# Minibinder substitutions against the copper chaperone PCu(A)C

A methionine on an accessible β-strand sits at the heart of this site on the copper chaperone PCu(A)C. The starting design, a 91-residue minibinder, pairs its first strand with that target strand and lays its second helix across the methionine and a neighbouring loop.

Target sequence: MKTLLILASALILSTGIATAHDYTVGNLEIMHPMAFETPKMAKAGAGFLTITNTGDTDDVLLEVRADFPKVEVHTTEESDGVARMMHVDNLPIPAGETVELAPGGYHVMFMGLEAPFEDGQKIPATLIFENAGEVEVTFNVEVRPEDGESMDHSNH

Starting binder sequence: ENLKFPVKFKMSDGEIVEFTEESVKEIKEYLEEIKKLSKEKAEKEFKDIYSKAYVMYNALLPKDKKNENYKKVIKYILKLLEEKYRDFLNQ

Here is the predicted structure of the unmutated complex.
């Protein structure tokens, strides 16, 4: 009975379902750090995550650090017929709020890639918060849904 | 389907990139000129131009209809660059 329970526990732990994507630092909960697969020629990739501040004190994302020449948080706005990409130096994480870094909004740019991001790749990074401190996370590389829905038969 | 020109992008460093119907022809001519560089330097130029366009593409949501034409234009540029790079490698 105990031997069978140990084997079942080992199998469950090997799946890694819940613990691979969720992180906690101080009162911040970080969910689903992920990046899109890049085309072979691209030297830049985009990363996304969700940050929930469950505390009663505002925090700030000061930096995303990873092993690339440049890593920045960007946002995009459109006005007067111009699409504007803006560097975000300090991203507020207000108390009790959820901040989403998602396609077409805030996103992490990984720049100076020496090799493309490939589906299933794991990108270690450190998030630096003003109050919560530092937390190590992994951005998991996934296929971009639009690219994966292509009509190109020769690719797949 | 039909690309609507012009489109303008302001990059995070303040650079303004504008695409017109003439810009597509100018890009094609420029890509022919970079083939005359050393292999290493030409590859760097292709990848640098491609990465700039890919940054613009990542900034545009599929769900935001006011960005649909911008996204179509950028995808066209990316495809053009991919074709020209492939031709360069096969020479």
């Amino acid at each position: 009975m105990k031997t069978l329970l140990i084997l079942a526990s080992a199998l469950i732990l090997s799946t890694g379902i819940a613990t691979a994507h969720d992180y906690t630092v101080g009162n911040l909960e970080i969910m689903h750090p992920m990046a899109f697969e890049t085309p072979k020629m691209a030297k830049a990739g985009a990363g996304f995550l969700t940050i929930t501040n469950t505390g009663d004190t505002d925090d700030v994302l000061l930096e995303v650090r990873a092993d690339f020449p440049k890593v920045e948080v960007h946002t995009t706005e459109e006005s007067d017929g111009v699409a504007r990409m803006m560097h975000v130096d300090n991203l507020p994480i207000p108390a009790g709020e959820t901040v989403e870094l998602a396609p077409g909004g805030y996103h992490v740019m990984f720049m100076g890639l020496e090799a493309p991001f490939e589906d299933g790749q794991k990108i270690p990074a450190t998030l630096i918060f003003e109050n919560a401190g530092e937390v190590e996370v992994t951005f998991n590389v996934e296929v971009r849904p639009e690219d994966g829905e292509s009509m190109d038969h020769s690719n797949h | 389907e039909n690309l609507k020109f012009p489109v303008k992008f302001k990059m995070s460093d303040g650079e303004i990139v504008e695409f017109t119907e003439e810009s597509v022809k100018e890009i094609k001519e420029y890509l022919e000129e970079i083939k005359k560089l050393s292999k290493e330097k030409a590859e760097k130029e292709f990848k640098d131009i491609y990465s700039k366009a890919y940054v613009m593409y990542n900034a545009l949501l599929p769900k935001d209809k006011k960005n649909e034409n911008y996204k179509k234009v950028i995808k066209y540029i990316l495809k053009l660059l991919e074709e020209k790079y492939r031709d360069f490698l096969n020479q």

All structures and changes in binding described here come from computation, and none is measured. Each candidate adds one substitution to the incumbent, the best design so far, and is compared with it.

## Candidate 1: K47V

Binder Lys47, in helix 2, rests against target Lys43. The predicted effect of K47V is unfavorable for binding, so the starting design remains the incumbent. The variant has no reliable pose, but a short, branched valine plausibly reaches less far than lysine and suits a helix less well.

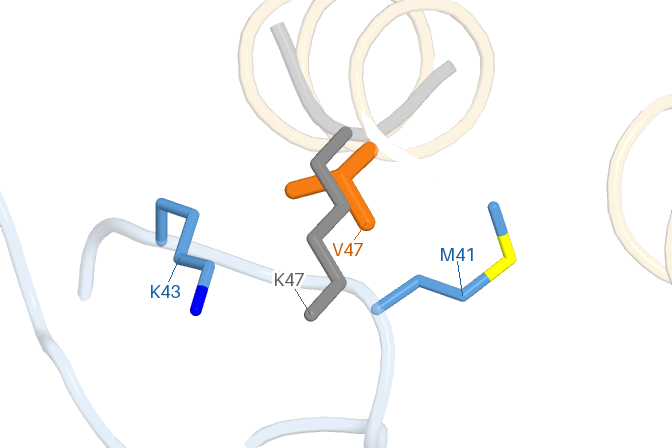
K47V beside target Met41 and Lys43, with the old side chain in gray, the new one in orange and target residues in blue. Here and below, any dashes link polar atoms that lie close in one sampled model; only those that persist from model to model count as bonds in the text.

## Candidate 2: L61G

Binder Leu61, in the loop after helix 2, lies against target Pro103. The binder bearing L61G is predicted to stick to the target less well than the incumbent. Its placement is uncertain, though removing the side chain probably costs a nonpolar contact with the proline ring.

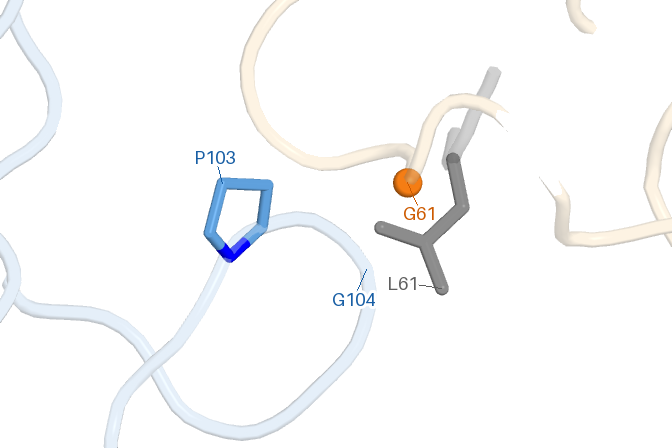
L61G laid onto the incumbent's pose, near target Pro103 and Gly104.

## Candidate 3: S12P

Binder Ser12, just past strand 1, shares a backbone hydrogen bond with target Met85. With S12P, computed binding is down against the incumbent. No trustworthy complex emerges. Proline lacks an amide hydrogen and restricts the backbone, which may distort the end of the paired strands.

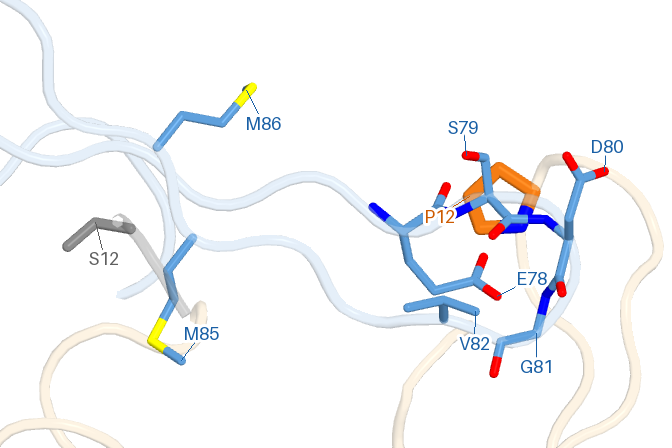
S12P laid onto the incumbent's pose, with target residues including Val82, Met85 and Met86.

## Candidate 4: N58K

Binder Asn58, in helix 2, contacts target Ala46 and hydrogen-bonds to target Arg144. Compared with the incumbent, N58K produces looser predicted binding. The new contacts are unresolved, but lysine cannot accept a hydrogen bond from arginine and would probably bring like charges together.

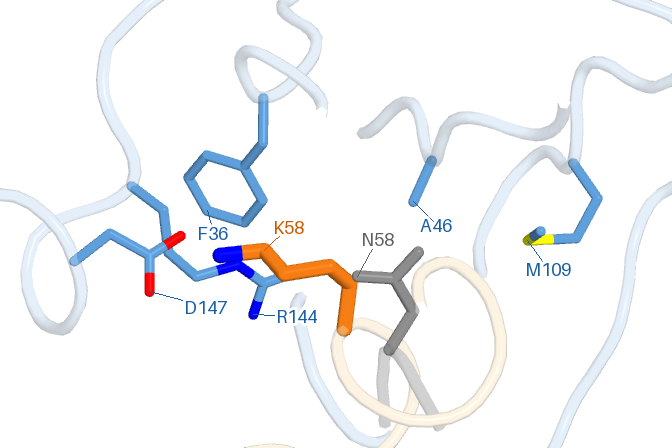
N58K laid onto the incumbent's pose, near target Ala46, Met109 and Arg144.

## Candidate 5: F9Y

Binder Phe9, in strand 1, sits against target Ala83. Given F9Y, predicted binding drops. The variant cannot be placed with confidence; one possibility is that the added hydroxyl enters a nonpolar space without a hydrogen-bond partner.

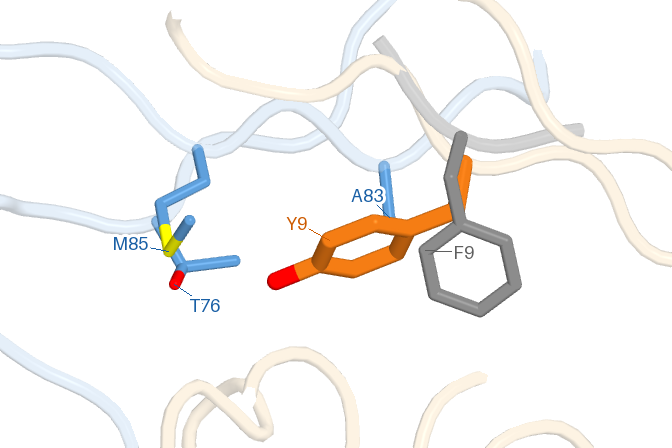
F9Y with target Thr76, Ala83 and Met85.

## Candidate 6: Y85M

Binder Tyr85, in helix 3, leans on target Met41. The computed effect of Y85M is unfavorable for binding. There is no dependable structure to inspect, but methionine often associates well with aromatic rings, and a flexible chain may be a poor replacement for that flat face.

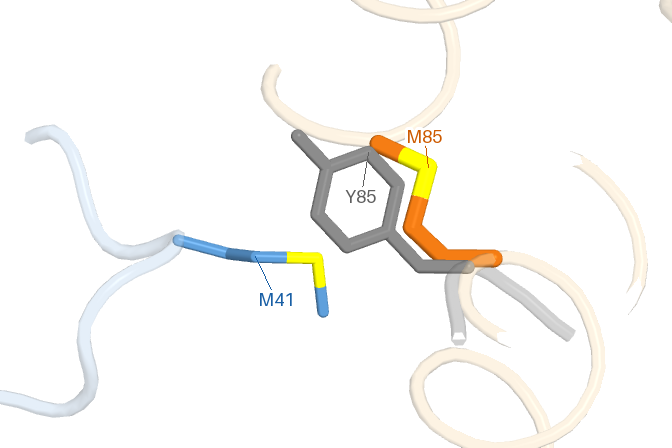
Y85M beside target Met41.

## Candidate 7: M56W

Binder Met56, in helix 2, only grazes target Met85. The binder bearing M56W is expected to hold the target less well than the incumbent. Its pose is unsettled. The bulky indole might crowd either the interface or the binder's own core.

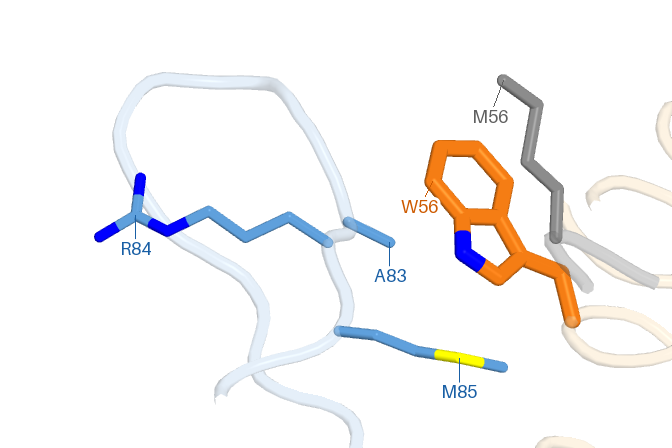
M56W with target Ala83, Arg84 and Met85.

## Candidate 8: Y54N

Binder Tyr54, in helix 2, lies across target Thr38, Pro39 and Ala42 and hydrogen-bonds to the backbone of target Glu37. Y54N sends modelled binding down relative to the incumbent. No reliable arrangement is found. Asparagine remains polar but is probably too small to cover this loop or reach its backbone.

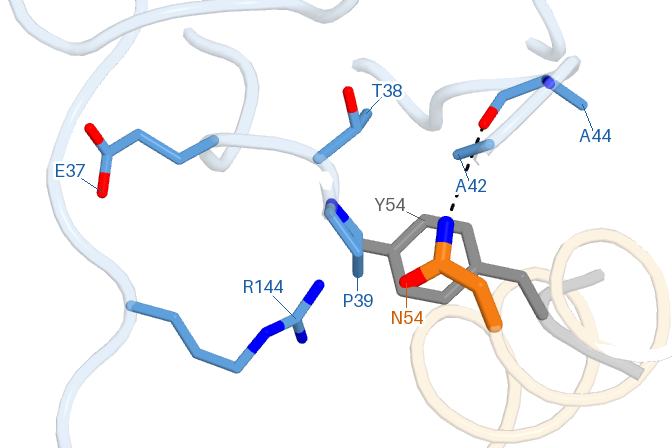
Y54N with target Glu37, Thr38, Pro39 and Ala42.

## Candidate 9: Y50I

Binder Tyr50, a helical turn earlier, nestles against target Pro39, Met41 and Ala42. Y50I produces looser predicted binding than the incumbent. Although the bound geometry is uncertain, isoleucine's showing suggests that the loop needs a broad ring more than simple hydrophobicity.

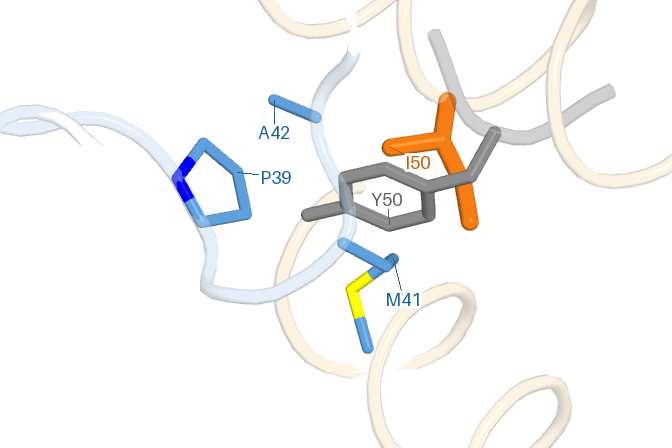
Y50I with target Pro39, Met41 and Ala42.

## Candidate 10: Y54L

Leucine now replaces binder Tyr54, which contacts target Glu37, Thr38, Pro39 and Ala42. With Y54L, computed binding falls, and the new contacts cannot be assigned. Since both polar and nonpolar replacements lose, tyrosine may be valuable for combining reach, a flat ring and a hydroxyl.

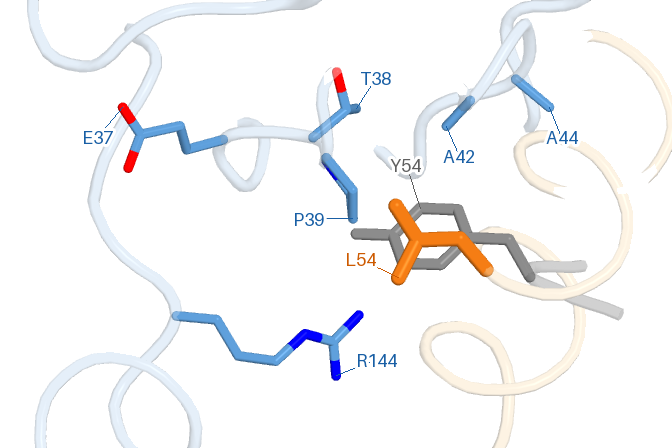
Y54L laid onto the incumbent's pose, near target Glu37, Thr38, Pro39 and Ala42.

## Candidate 11: P62N

Binder Pro62, in the loop between helices 2 and 3, makes only glancing contact with target Glu146. P62N is predicted to be unfavorable for binding. It yields no credible pose, and the faint original contact does not explain the loss.

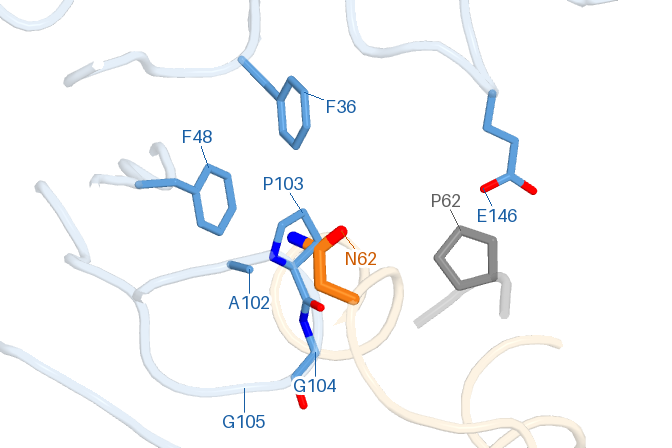
P62N laid onto the incumbent's pose, near target Pro103, Gly104 and Glu146.

## Candidate 12: M56I

Isoleucine replaces binder Met56, at the fringe of target Met85. The binder bearing M56I is predicted to stick less well than the incumbent. Its position on the target is unclear. Taken with M56W, this suggests that a flexible, unbranched chain fits here, perhaps for the sake of the binder's own packing.

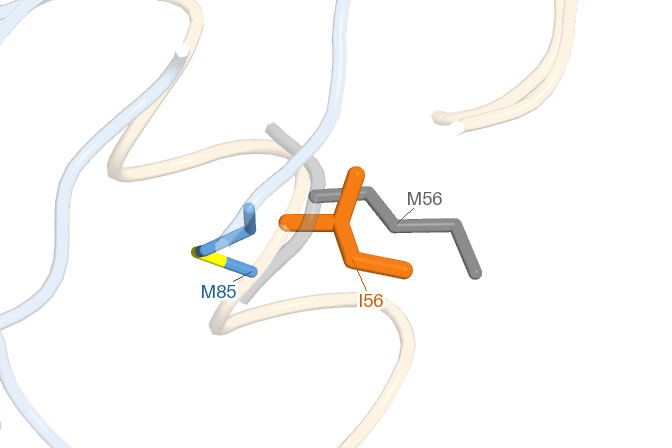
M56I beside target Met85.

## Candidate 13: K47D

This substitution reverses the charge of binder Lys47, which lies against target Lys43. With K47D, predicted binding is down, and the starting design is still the incumbent. No firm pose supports a new salt bridge. Aspartate, like valine, is shorter and less helix-friendly than lysine, which may outweigh any charge attraction.

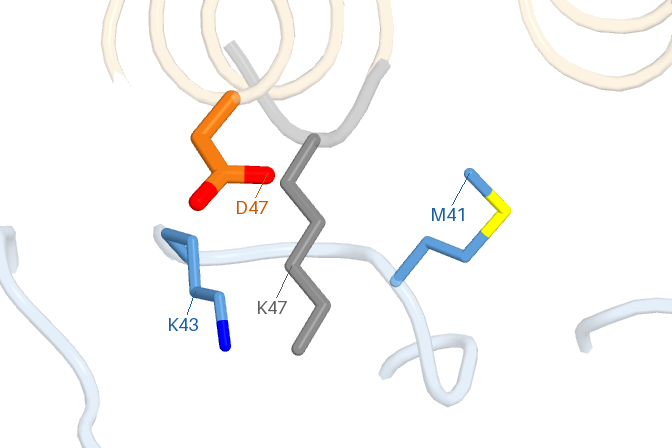
K47D with target Met41 and Lys43.

## Candidate 14: P62G

Glycine replaces binder Pro62, the loop residue that brushes target Glu146. Compared with the incumbent, P62G produces tighter predicted binding and is carried forward.

Gly62 lightly touches target Pro103 and Gly104, while binder Tyr57 gains a hydrogen bond to target Asp147. Because asparagine loses here, removing proline is not sufficient. Glycine's small size and backbone freedom may let the loop settle more comfortably.

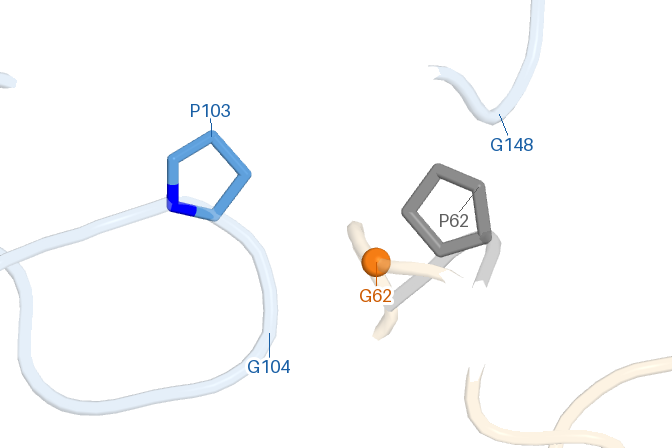
P62G near target Pro103, Gly104 and Gly148, with the old binder laid onto the new pose.

## Candidate 15: S51T

In the incumbent, binder Ser51 of helix 2 contacts target Lys43 and hydrogen-bonds to the backbones of target Met41 and Lys43. Given S51T, predicted binding rises, making P62G/S51T the incumbent.

Thr51 keeps the packing and hydrogen bond with target Lys43 but gives up the bond to target Met41. The contacts alone do not explain the gain, though the extra methyl may fill space or steady the hydroxyl.

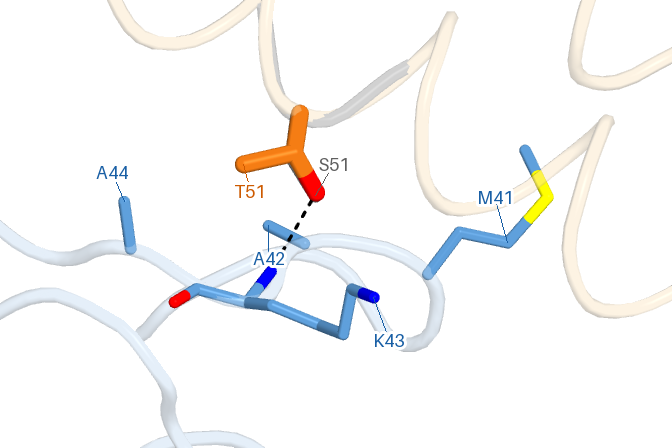
S51T with target Met41, Ala42, Lys43 and Ala44.

## Candidate 16: S12V

Valine replaces binder Ser12, whose backbone bonds to that of target Met85. The predicted effect of S12V is strongly unfavorable for binding, so P62G/S51T stays. No convincing complex is obtained. A branched side chain may disturb the end of the strand pairing more than this version of the interface can tolerate.

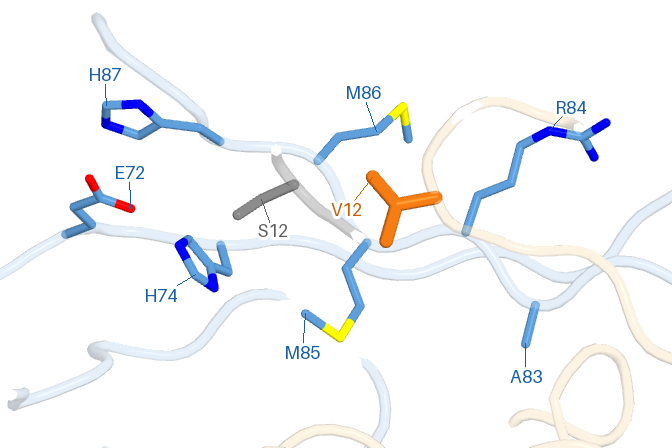
S12V laid onto the incumbent's pose, near target His74, Met85, Met86 and His87.

## Candidate 17: N67Y

Binder Asn67, in helix 3, scarcely reaches target Glu78. The binder bearing N67Y is predicted to stick far better than the incumbent, and P62G/S51T/N67Y takes over.

Tyr67 lies along target Glu78 and hydrogen-bonds to its backbone. Binder Lys63 also gains packing against target Thr76 and hydrogen bonds to the backbones of target Thr76 and Gly104, while binder Ala59 loses its packing against that threonine. The longer aromatic side chain probably bridges a gap and helps seat the adjacent binder loop.

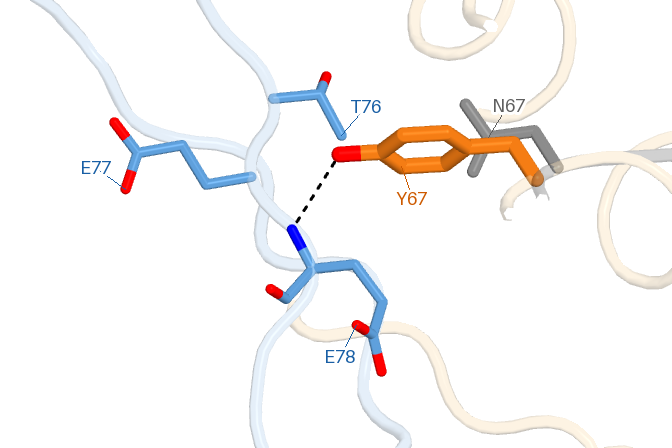
N67Y with target Thr76, Glu77 and Glu78.

## Candidate 18: S12V

Binder Ser12 still shares its backbone hydrogen bond with target Met85, now in a design carrying Tyr67. With S12V, predicted binding is up against the incumbent, and the substitution is kept.

Val12 trades that bond for packing against target His74, Met85, Met86 and His87, and binder Leu61 regains contact with target Pro103. Only N67Y separates this candidate from candidate 16, so valine's effect depends on that substitution. A plausible reading is that Tyr67 anchors the binder well enough for the trade to pay.

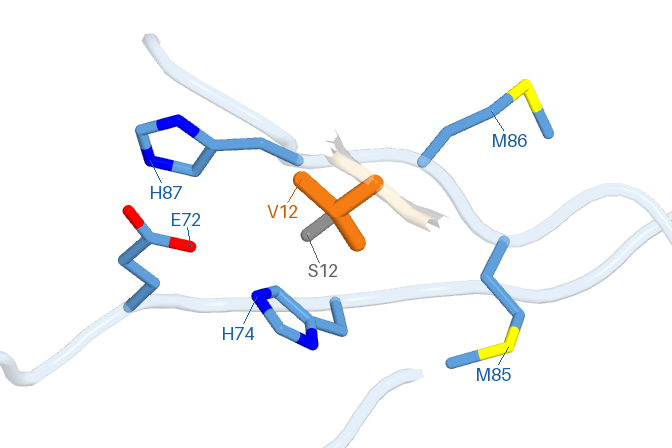
S12V with target Glu72, His74, Met85, Met86 and His87.

## The resulting design: S12V/S51T/P62G/N67Y

Candidate 18 is the best design overall, with far better predicted binding than the start and a confidently modelled interface.

Final binder sequence: ENLKFPVKFKMVDGEIVEFTEESVKEIKEYLEEIKKLSKEKAEKEFKDIYTKAYVMYNALLGKDKKYENYKKVIKYILKLLEEKYRDFLNQ

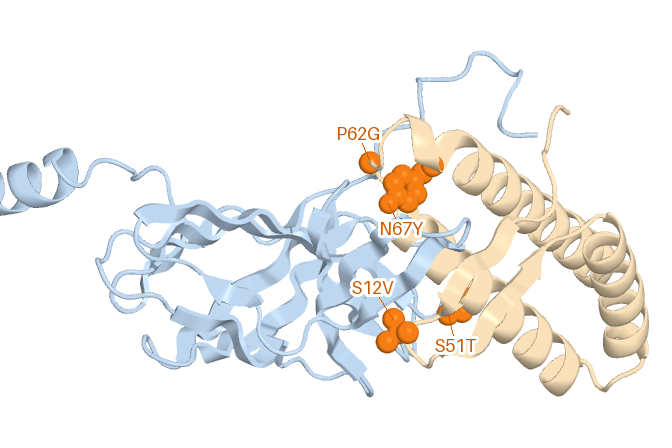
The whole final complex, with the target in pale blue, the binder in pale orange and the S12V/S51T/P62G/N67Y side chains as orange spheres.

## What this target wants from a binder

The predictions favor backbone pairing of binder Lys8 and Lys10 with the target strand at Ala83 and Met85, covered by nonpolar binder residues Phe9, Met11 and Ala59. Valine at binder position 12 extends this patch toward the target histidines, but is favored only once Tyr67 is present to reach target Glu78.

Along the target loop from Thr38 to Lys43, the models favor aromatic rings at binder positions 50, 54 and 85, threonine at 51 and a long side chain at 47. Binder position 58 suits a neutral hydrogen-bond acceptor facing target Arg144. Near target Pro103 and Gly104, the preferred binder loop has leucine at 61 and glycine at 62, with Lys63 bonding to the target backbone.

The predictions disfavor smaller, nonaromatic replacements for the binder tyrosines tested, as well as a hydroxyl on Phe9, proline at 12, short side chains at 47, bulky or branched ones at 56, lysine at 58, glycine at 61 and asparagine at 62. Each preference is computed in a particular background and, as S12V shows, can reverse when another part of the interface changes.